# A minibinder for a transposase IS204/IS1001/IS1096/IS1165 DDE domain-containing protein

Target sequence: MDDFAIKKRRSYGTIMVDIFTHQILDMIDSRDYETVCEWLKSYPNLRIISRDGSVTYNNAITGAHPEALQISDRFHLLKNLTSYVTEYLKKRLKPQVSIQSVSQEIKEVETIKQANENRKLTLKEKYEKIKQLSLEGRCKTEICRSLNMDIRAYDKLIAMTPEEREKLFQTKNMIIHEEKVKQKMERINEVRELKRIGLSNIEISRRTGLDRKTVRRYLDSIGICILAFGLSR

Starting binder: MNKEELRKLIQEGMEEVVKEVLEGKKKGEYLSENEMAIYYIELSAKLLQKIMKRFPDATDEDVKEVLDELMMPALKKVFN

The two are predicted to dock like this:
Amino acid sequence: MDDFAIKKRRSYGTIMVDIFTHQILDMIDSRDYETVCEWLKSYPNLRIISRDGSVTYNNAITGAHPEALQISDRFHLLKNLTSYVTEYLKKRLKPQVSIQSVSQEIKEVETIKQANENRKLTLKEKYEKIKQLSLEGRCKTEICRSLNMDIRAYDKLIAMTPEEREKLFQTKNMIIHEEKVKQKMERINEVRELKRIGLSNIEISRRTGLDRKTVRRYLDSIGICILAFGLSR
Amino acid sequence: MNKEELRKLIQEGMEEVVKEVLEGKKKGEYLSENEMAIYYIELSAKLLQKIMKRFPDATDEDVKEVLDELMMPALKKVFN
């Protein structure tokens, strides 16, 4: 039954597989450059990516992670190489190699902030509230005050066509996401540099404001994955 | 394809991987043994790219046969 439902989605998309566990970590319903590139940016610790010979995947990975190593069409060799290292280390040490998702951390933080307060709504969310408040009979001035929105921005948004608004919403969301990914990368790099100069994890936690579990996670995490396309199963 | 040249490239490449990782260890450049292992994997994957570029007709089995022979000794040198 689950296979039938997935096939009905017409799912010619992209899957991300952990090379160590062979588990599907994430998937999207797209194989186009822009969507795959933005998606890969939400995994800022990707350092080695195995893929097929797709020019689109080559370009998307380069756009998202220009320093990441790409292995084209040689998944089994890469798998063997990583297996030798991980099996050897299991005999001596506890392996801690993992892929970290910025999307899941961002979603958790955004969910908590929305539950705590009425912080920044996306532009799309503001537009949906404008429609709701207008149906309730609120005037433009009340709506703008309630949404902390400039009246000129209100007028511009209302005058747009549905296609213009959707394009605007997608662009704003991508900019906000890219800023959050950049900020996470900067925090990871800061944590790693402080460790290199000799600070303890406790001192790093105090200086960065990150909790100690996050500091340990940033120091120990690395992403090696398989990027493949096909049915979303 | 010249299998002796393939073996020589892989053997010299793995020696360079070991040398590079050990140099970093000597200089204290690794935050953890996991980071050292990841750098080893990164360098070995770069070698794999070099092998595939020099010997595009080499099969996965041709390369794996040599890597299987060389990997455990290299790991022992790096992580002993």

All structures and effects on binding described here are computational predictions, not measurements.

## Trial 1: E35→Q, S44→P and K46→Y

In the binder's second helix, E35 forms a salt bridge with target R192, while S44 and K46 touch target L81 and L69. For this variant, predicted affinity falls relative to the starting sequence. No reliable pose emerges, plausibly because proline disrupts the helix, although no swap is tested alone.

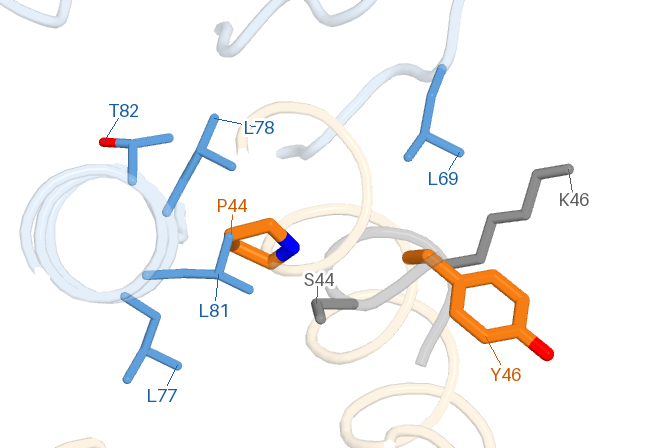
S44→P and K46→Y overlaid on the starting pose near target L81 and L69, with old side chains gray, new ones orange and target residues blue. The close-ups each come from a single predicted structure, whose polar contacts are dashed; the discussion ignores those that don't recur across predictions.

## Trial 2: K46→F and A58→G

Binder K46 rests on target L69, and the backbone of loop residue A58 hydrogen-bonds to target R74. The computed effect on binding is strongly unfavorable. The binder cannot be placed with confidence; glycine may loosen the loop, or an aromatic ring may fit poorly at position 46.

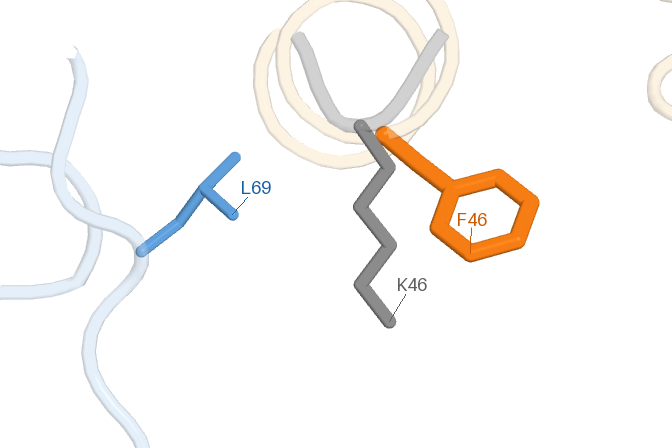
K46→F beside target L69, overlaid on the parent pose.

## Trial 3: E42→K, D60→E and D68→K

Binder E42 and D60 form salt bridges with target R47 and R74, and D68 hydrogen-bonds to target Y84. Checked in silico, these swaps look like a major downgrade. The pose is uncertain, but lysine at position 42 would put a positive charge beside an arginine, a likely source of repulsion.

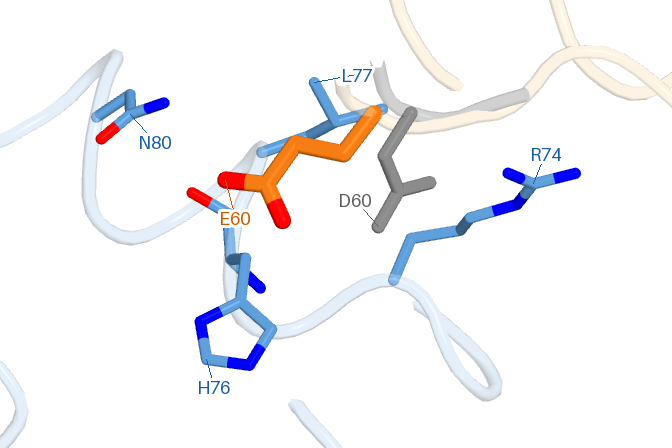
D60→E near target R74 and L77, overlaid on the parent pose.

## Trial 4: M52→E and L75→K

Binder M52 lies against target R74, while L75, in the third helix, nestles among target Y84, V85 and Y88. Predicted affinity drops below that of the parent sequence. E52 pairs with target R74, but K75 finds no steady partner, and the shifted binder loses its salt bridges to target R92 and R192. Putting charge into a hydrophobic patch probably costs more than the new pair returns.

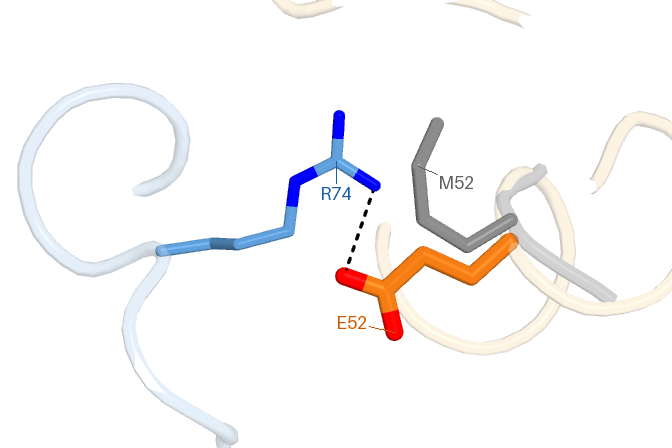
M52→E beside target R74, with the parent binder overlaid on the new pose.

## Trial 5: E35→D, D68→E and M71→F

Binder E35 pairs with target R192, D68 bonds to target Y84, and M71 touches target L81 and Y84. The computational call is strongly unfavorable. With no dependable pose, contacts cannot explain it, but preserving charge and hydrophobicity is apparently not enough.

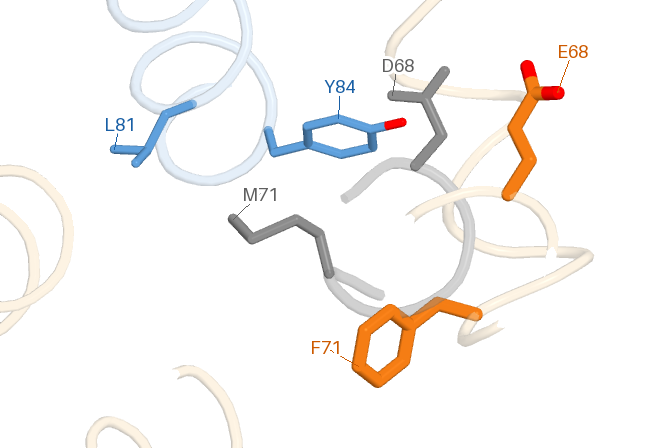
M71→F and D68→E near target L81 and Y84, overlaid on the parent pose.

## Trial 6: L31→Q, P56→A and A58→S

In the binder's loops, L31 leans on target R192 and R196, P56 grazes target R74, and A58 bonds to that arginine through its backbone. In silico, the result looks like a wash, and the parent sequence stays. Q31 and A56 make no lasting contact, S58 only brushes target R74, and binder E35 loses its salt bridge. These interactions therefore seem dispensable.

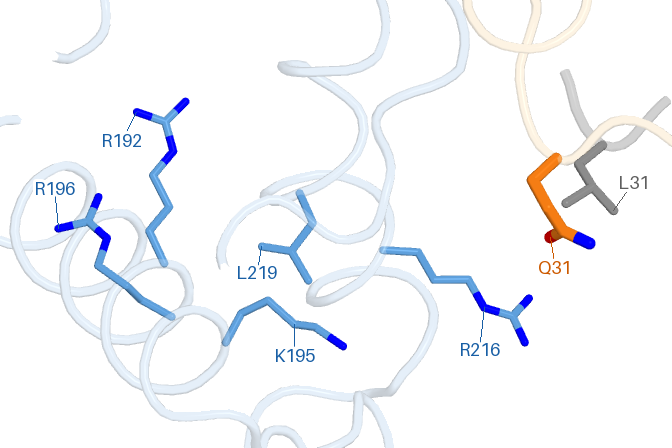
L31→Q near target R192 and R196.

## Trial 7: N34→L, A45→M and L70→I

In the binder's second helix, N34 just reaches target D220, and A45 skims a hydrophobic pocket around target L69, I71, L78 and L81. Binder L70 has no steady target contact. Predicted affinity rises sharply, and this variant becomes the parent sequence.

M45 packs against those pocket residues plus target R74 and L77, while L34 meets target F20 and D220. Binder I70 remains off the interface. The long, flexible methionine probably fills space that alanine leaves empty, although the swaps share the credit.

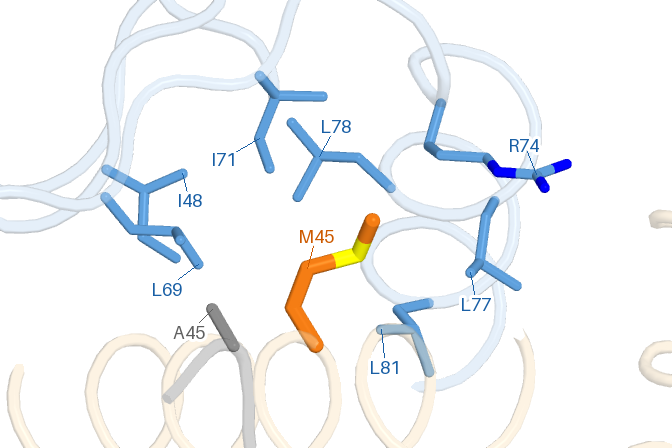
A45→M among target L69, I71, R74, L77, L78 and L81.

## Trial 8: E33→D, E42→D and L67→D

Binder E33 and E42 pair with target R92 and R47, and L67 rests on target Y84. The modelled effect on binding is strongly unfavorable. No convincing pose is found. Shorter acids may reach their partners less easily, and aspartate at position 67 puts charge where leucine covered an aromatic ring.

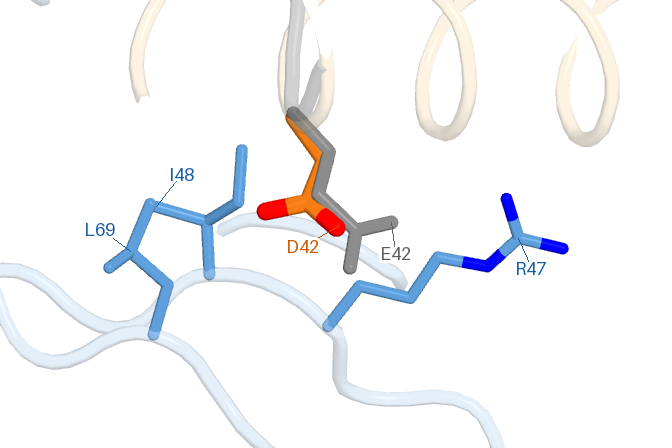
E42→D near target R47 and I48, overlaid on the parent pose.

## Trial 9: I38→V, D68→F and L75→H

Binder I38 sits against target F20, R47, G223 and I224; D68 hydrogen-bonds to target Y84; and L75 touches target Y84, V85 and Y88. Computationally, this looks like a severe downgrade. V38 and H75 keep the same neighbors, while F68 trades hydrogen bonding for packing. That trade may contribute, as may a smaller valine or a more polar histidine at hydrophobic sites.

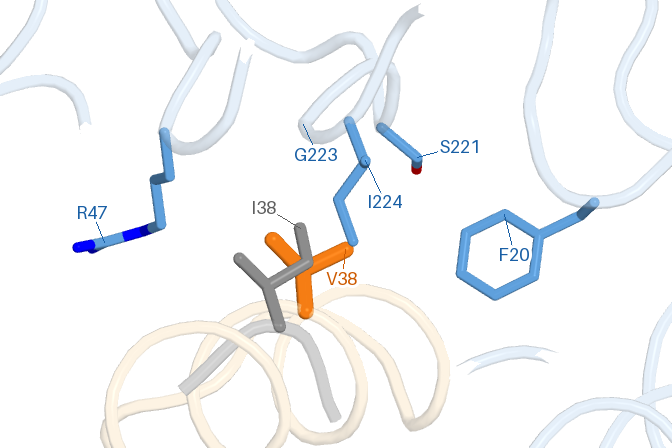
I38→V against target F20, R47, G223 and I224.

## Trial 10: D68→V, M71→R and K76→R

Binder D68 and M71 both engage target Y84, and K76 grazes target Y88. Predicted affinity falls steeply. V68 and R76 have no stable contacts, while R71 stays on target Y84 and bonds to the backbone of target N80. The new bond may not repay the lost hydrogen bonding to the tyrosine or the added charge beside it.

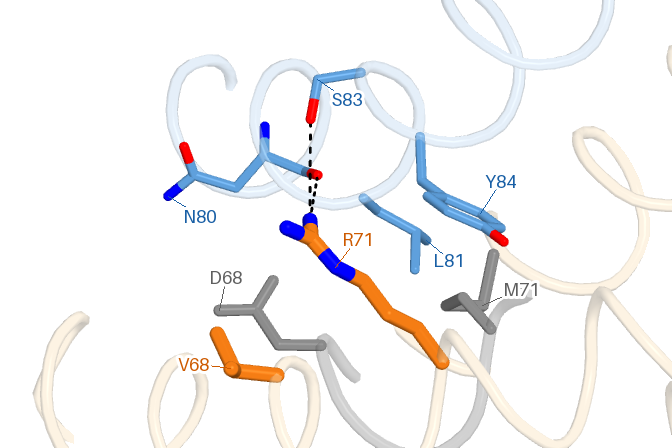
M71→R and D68→V near target N80 and Y84.

## Trial 11: E23→K, Q49→M and M72→H

Binder E23, in the first helix, has no steady target contact; Q49 brushes target L69, I71 and R74; and M72 lies on target Y84 and Y88. The computed verdict is strongly unfavorable. Without a trustworthy pose the cause is unclear, though histidine may be a poor substitute for methionine against the tyrosines.

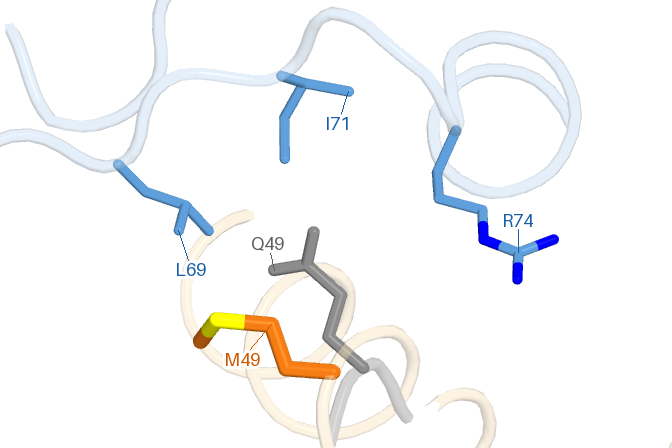
Q49→M near target L69, I71 and R74, overlaid on the parent pose.

## Trial 12: L34→I, L48→F and D68→E

Binder L34 touches target F20 and D220, L48 covers target L77 and L81, and D68 bonds to target Y84. In silico, the variant looks like a large step down. E68 retains a hydrogen bond, but I34 and F48 only graze target L93 and L81, respectively. The shape of the leucines may matter as well as their hydrophobicity.

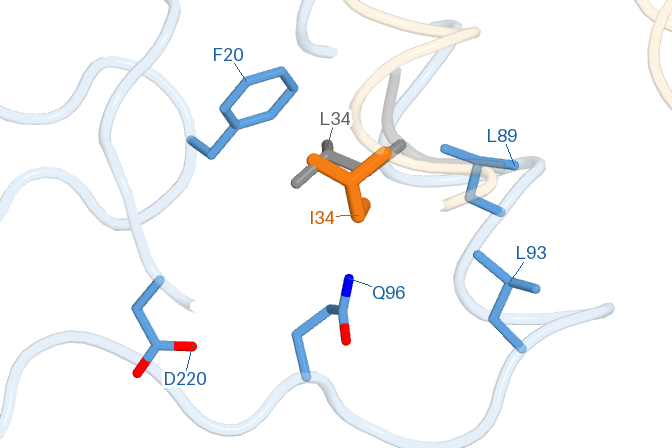
L34→I near target F20, L93 and D220.

## Trial 13: L31→M, E33→D and Q49→I

Binder L31 rests on target R192 and R196, E33 pairs with target R92, and Q49 lightly touches target L69, I71 and R74. Predicted affinity falls far below that of the parent sequence. M31 disengages, D33 keeps the salt bridge, and I49 packs against target L69 and I71. Since position 31 loses its contacts harmlessly in trial 6, these changes do not readily explain the drop.

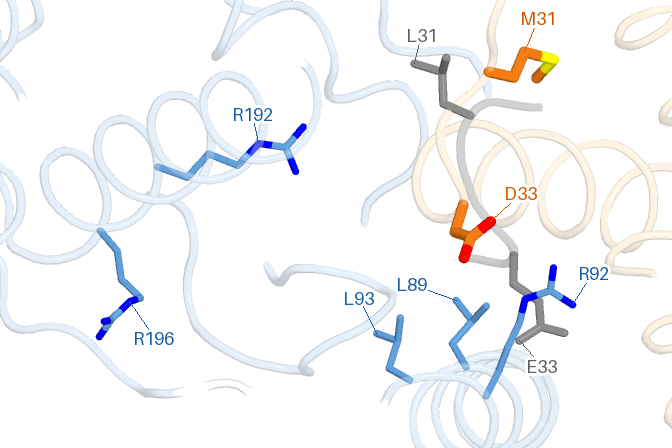
L31→M and E33→D near target R92, R192 and R196.

## Trial 14: I41→Y and D60→W

Binder I41 is surrounded by target F20, I48, L81, T82, V85 and I224, and D60 pairs with target R74. The predicted effect on binding is strongly unfavorable. The binder has no well-defined placement. Tyrosine probably overfills the pocket, and tryptophan cannot form the salt bridge.

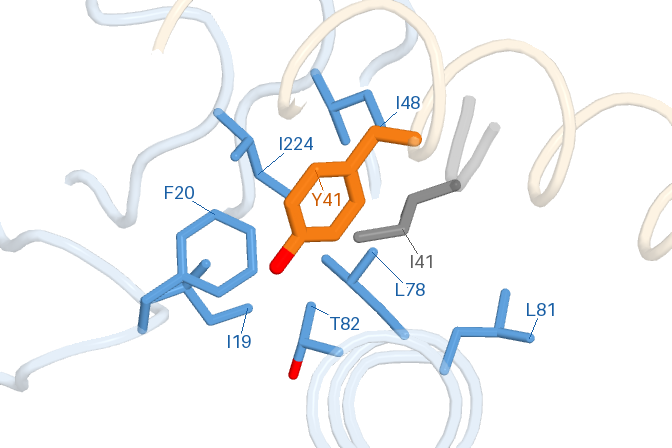
I41→Y among target F20, L81, T82 and I224, overlaid on the parent pose.

## Trial 15: M72→L and L75→F

Binder M72 and L75 both lie against target Y84 and Y88, with L75 also reaching target V85. Checked computationally, the pair looks like a major downgrade. L72 has no lasting contact, and F75 and binder L67 both leave target Y84. The altered shapes likely disturb how the third helix seats on the tyrosines.

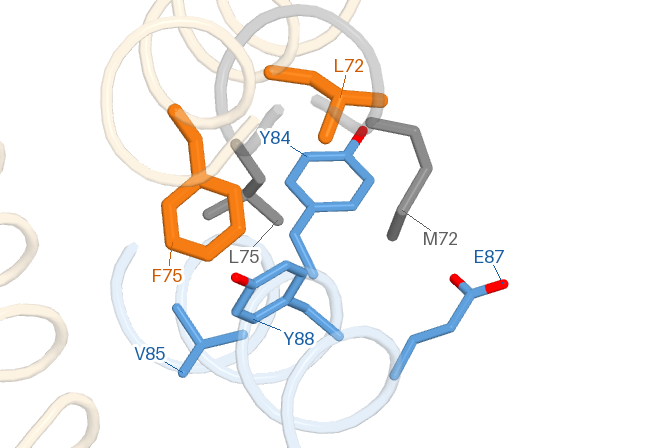
L75→F and M72→L near target Y84, V85 and Y88.

## Trial 16: Q49→M and K77→R

Binder Q49 skims target L69, I71 and R74, while K77 has no steady partner on the target. Predicted affinity rises, and this variant becomes the parent sequence.

M49 settles on target I71, and R77 stays clear of the interface. Elsewhere, binder L34 now meets target L93 and Q96, and the backbone of binder G28 bonds to target R196. Methionine plausibly extends the hydrophobic patch beside binder M45, though neither swap is isolated. The same Q49→M appears in trial 11, suggesting that its companions cause that loss.

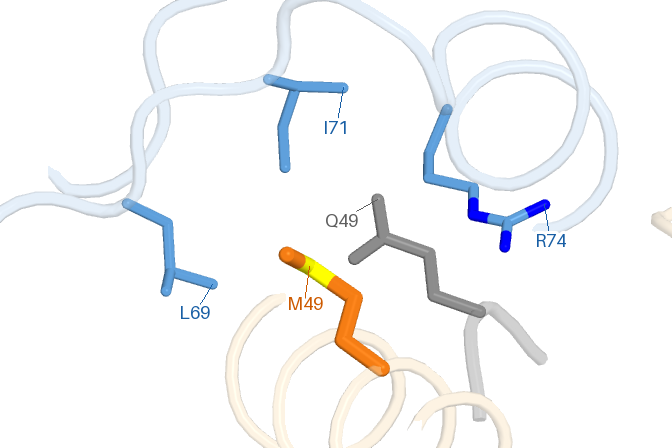
Q49→M beside target L69, I71 and R74.

## Trial 17: M49→Q, D68→A and M71→F

Binder M49 rests on target I71, while D68 and M71 engage target Y84. The computational call is unfavorable. F71 spreads over target L81, Y84 and V85, but Q49 and A68 make only glancing contacts. The ring's packing seems insufficient to offset the lost methionine contact and hydrogen bonding.

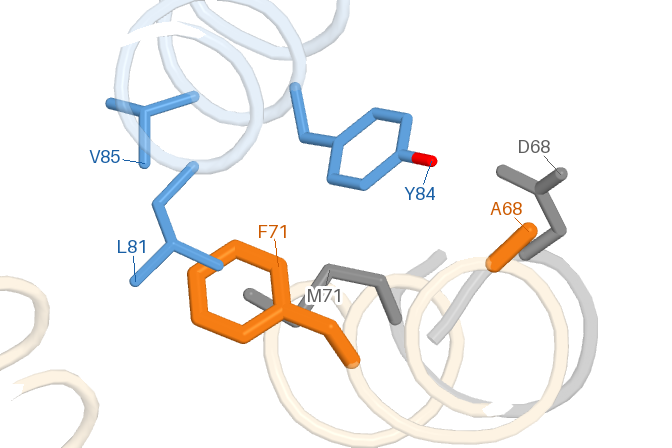
M71→F and D68→A near target L81, Y84 and V85.

## Trial 18: L34→F and I41→Y

Binder L34 touches target L93 and Q96, and I41 fits among target F20, T82, V85 and I224. In silico, this looks like a severe downgrade. No reliable pose remains. As in trial 14, crowding by Y41 is a reasonable suspect, although F34 may contribute.

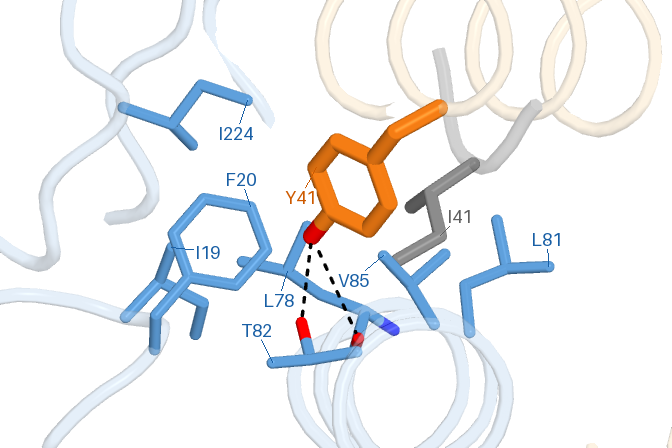
I41→Y near target F20, T82, V85 and I224, overlaid on the parent pose.

## The final design: N34→L, A45→M, Q49→M, L70→I and K77→R

The best design comes from trial 16 and retains the swaps of trial 7. It has a confidently modelled interface and is predicted to bind far better than the starting binder.

Final sequence: MNKEELRKLIQEGMEEVVKEVLEGKKKGEYLSELEMAIYYIELSMKLLMKIMKRFPDATDEDVKEVLDEIMMPALKRVFN

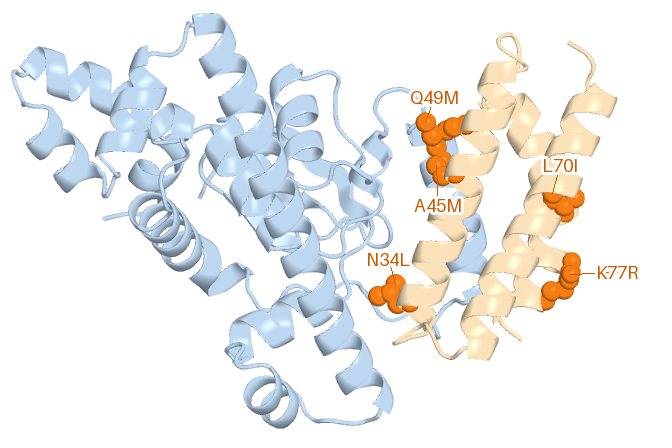
The final complex, with the target pale blue, the binder pale orange and side chains that differ from the start as orange spheres.

## What the target wants from a binder

The predictions favor aliphatic side chains along the binder's second helix: I38 and I41 against target F20 and I224, and M45, L48 and M49 across the surface formed by target L69, I71, L77, L78 and L81, with binder L34 near target L93. On the third helix, they favor binder L67, M71, M72 and L75 around target Y84 and Y88, with binder D68 hydrogen-bonding to the former. Acids at binder positions 33, 42 and 60 complement target R92, R47 and R74, while the loop contacts at binder positions 31 and 58 appear less important.

Because the swaps come in groups, the cautions are inferences. The predictions argue against aromatic rings at snug binder sites such as 41, 48 and 75, charges at 67, 71 or 75, charge reversal at 42, proline within the second helix, and replacing D68. They favor adding flexible hydrophobic side chains where contact is slight and preserving shape where packing is already close.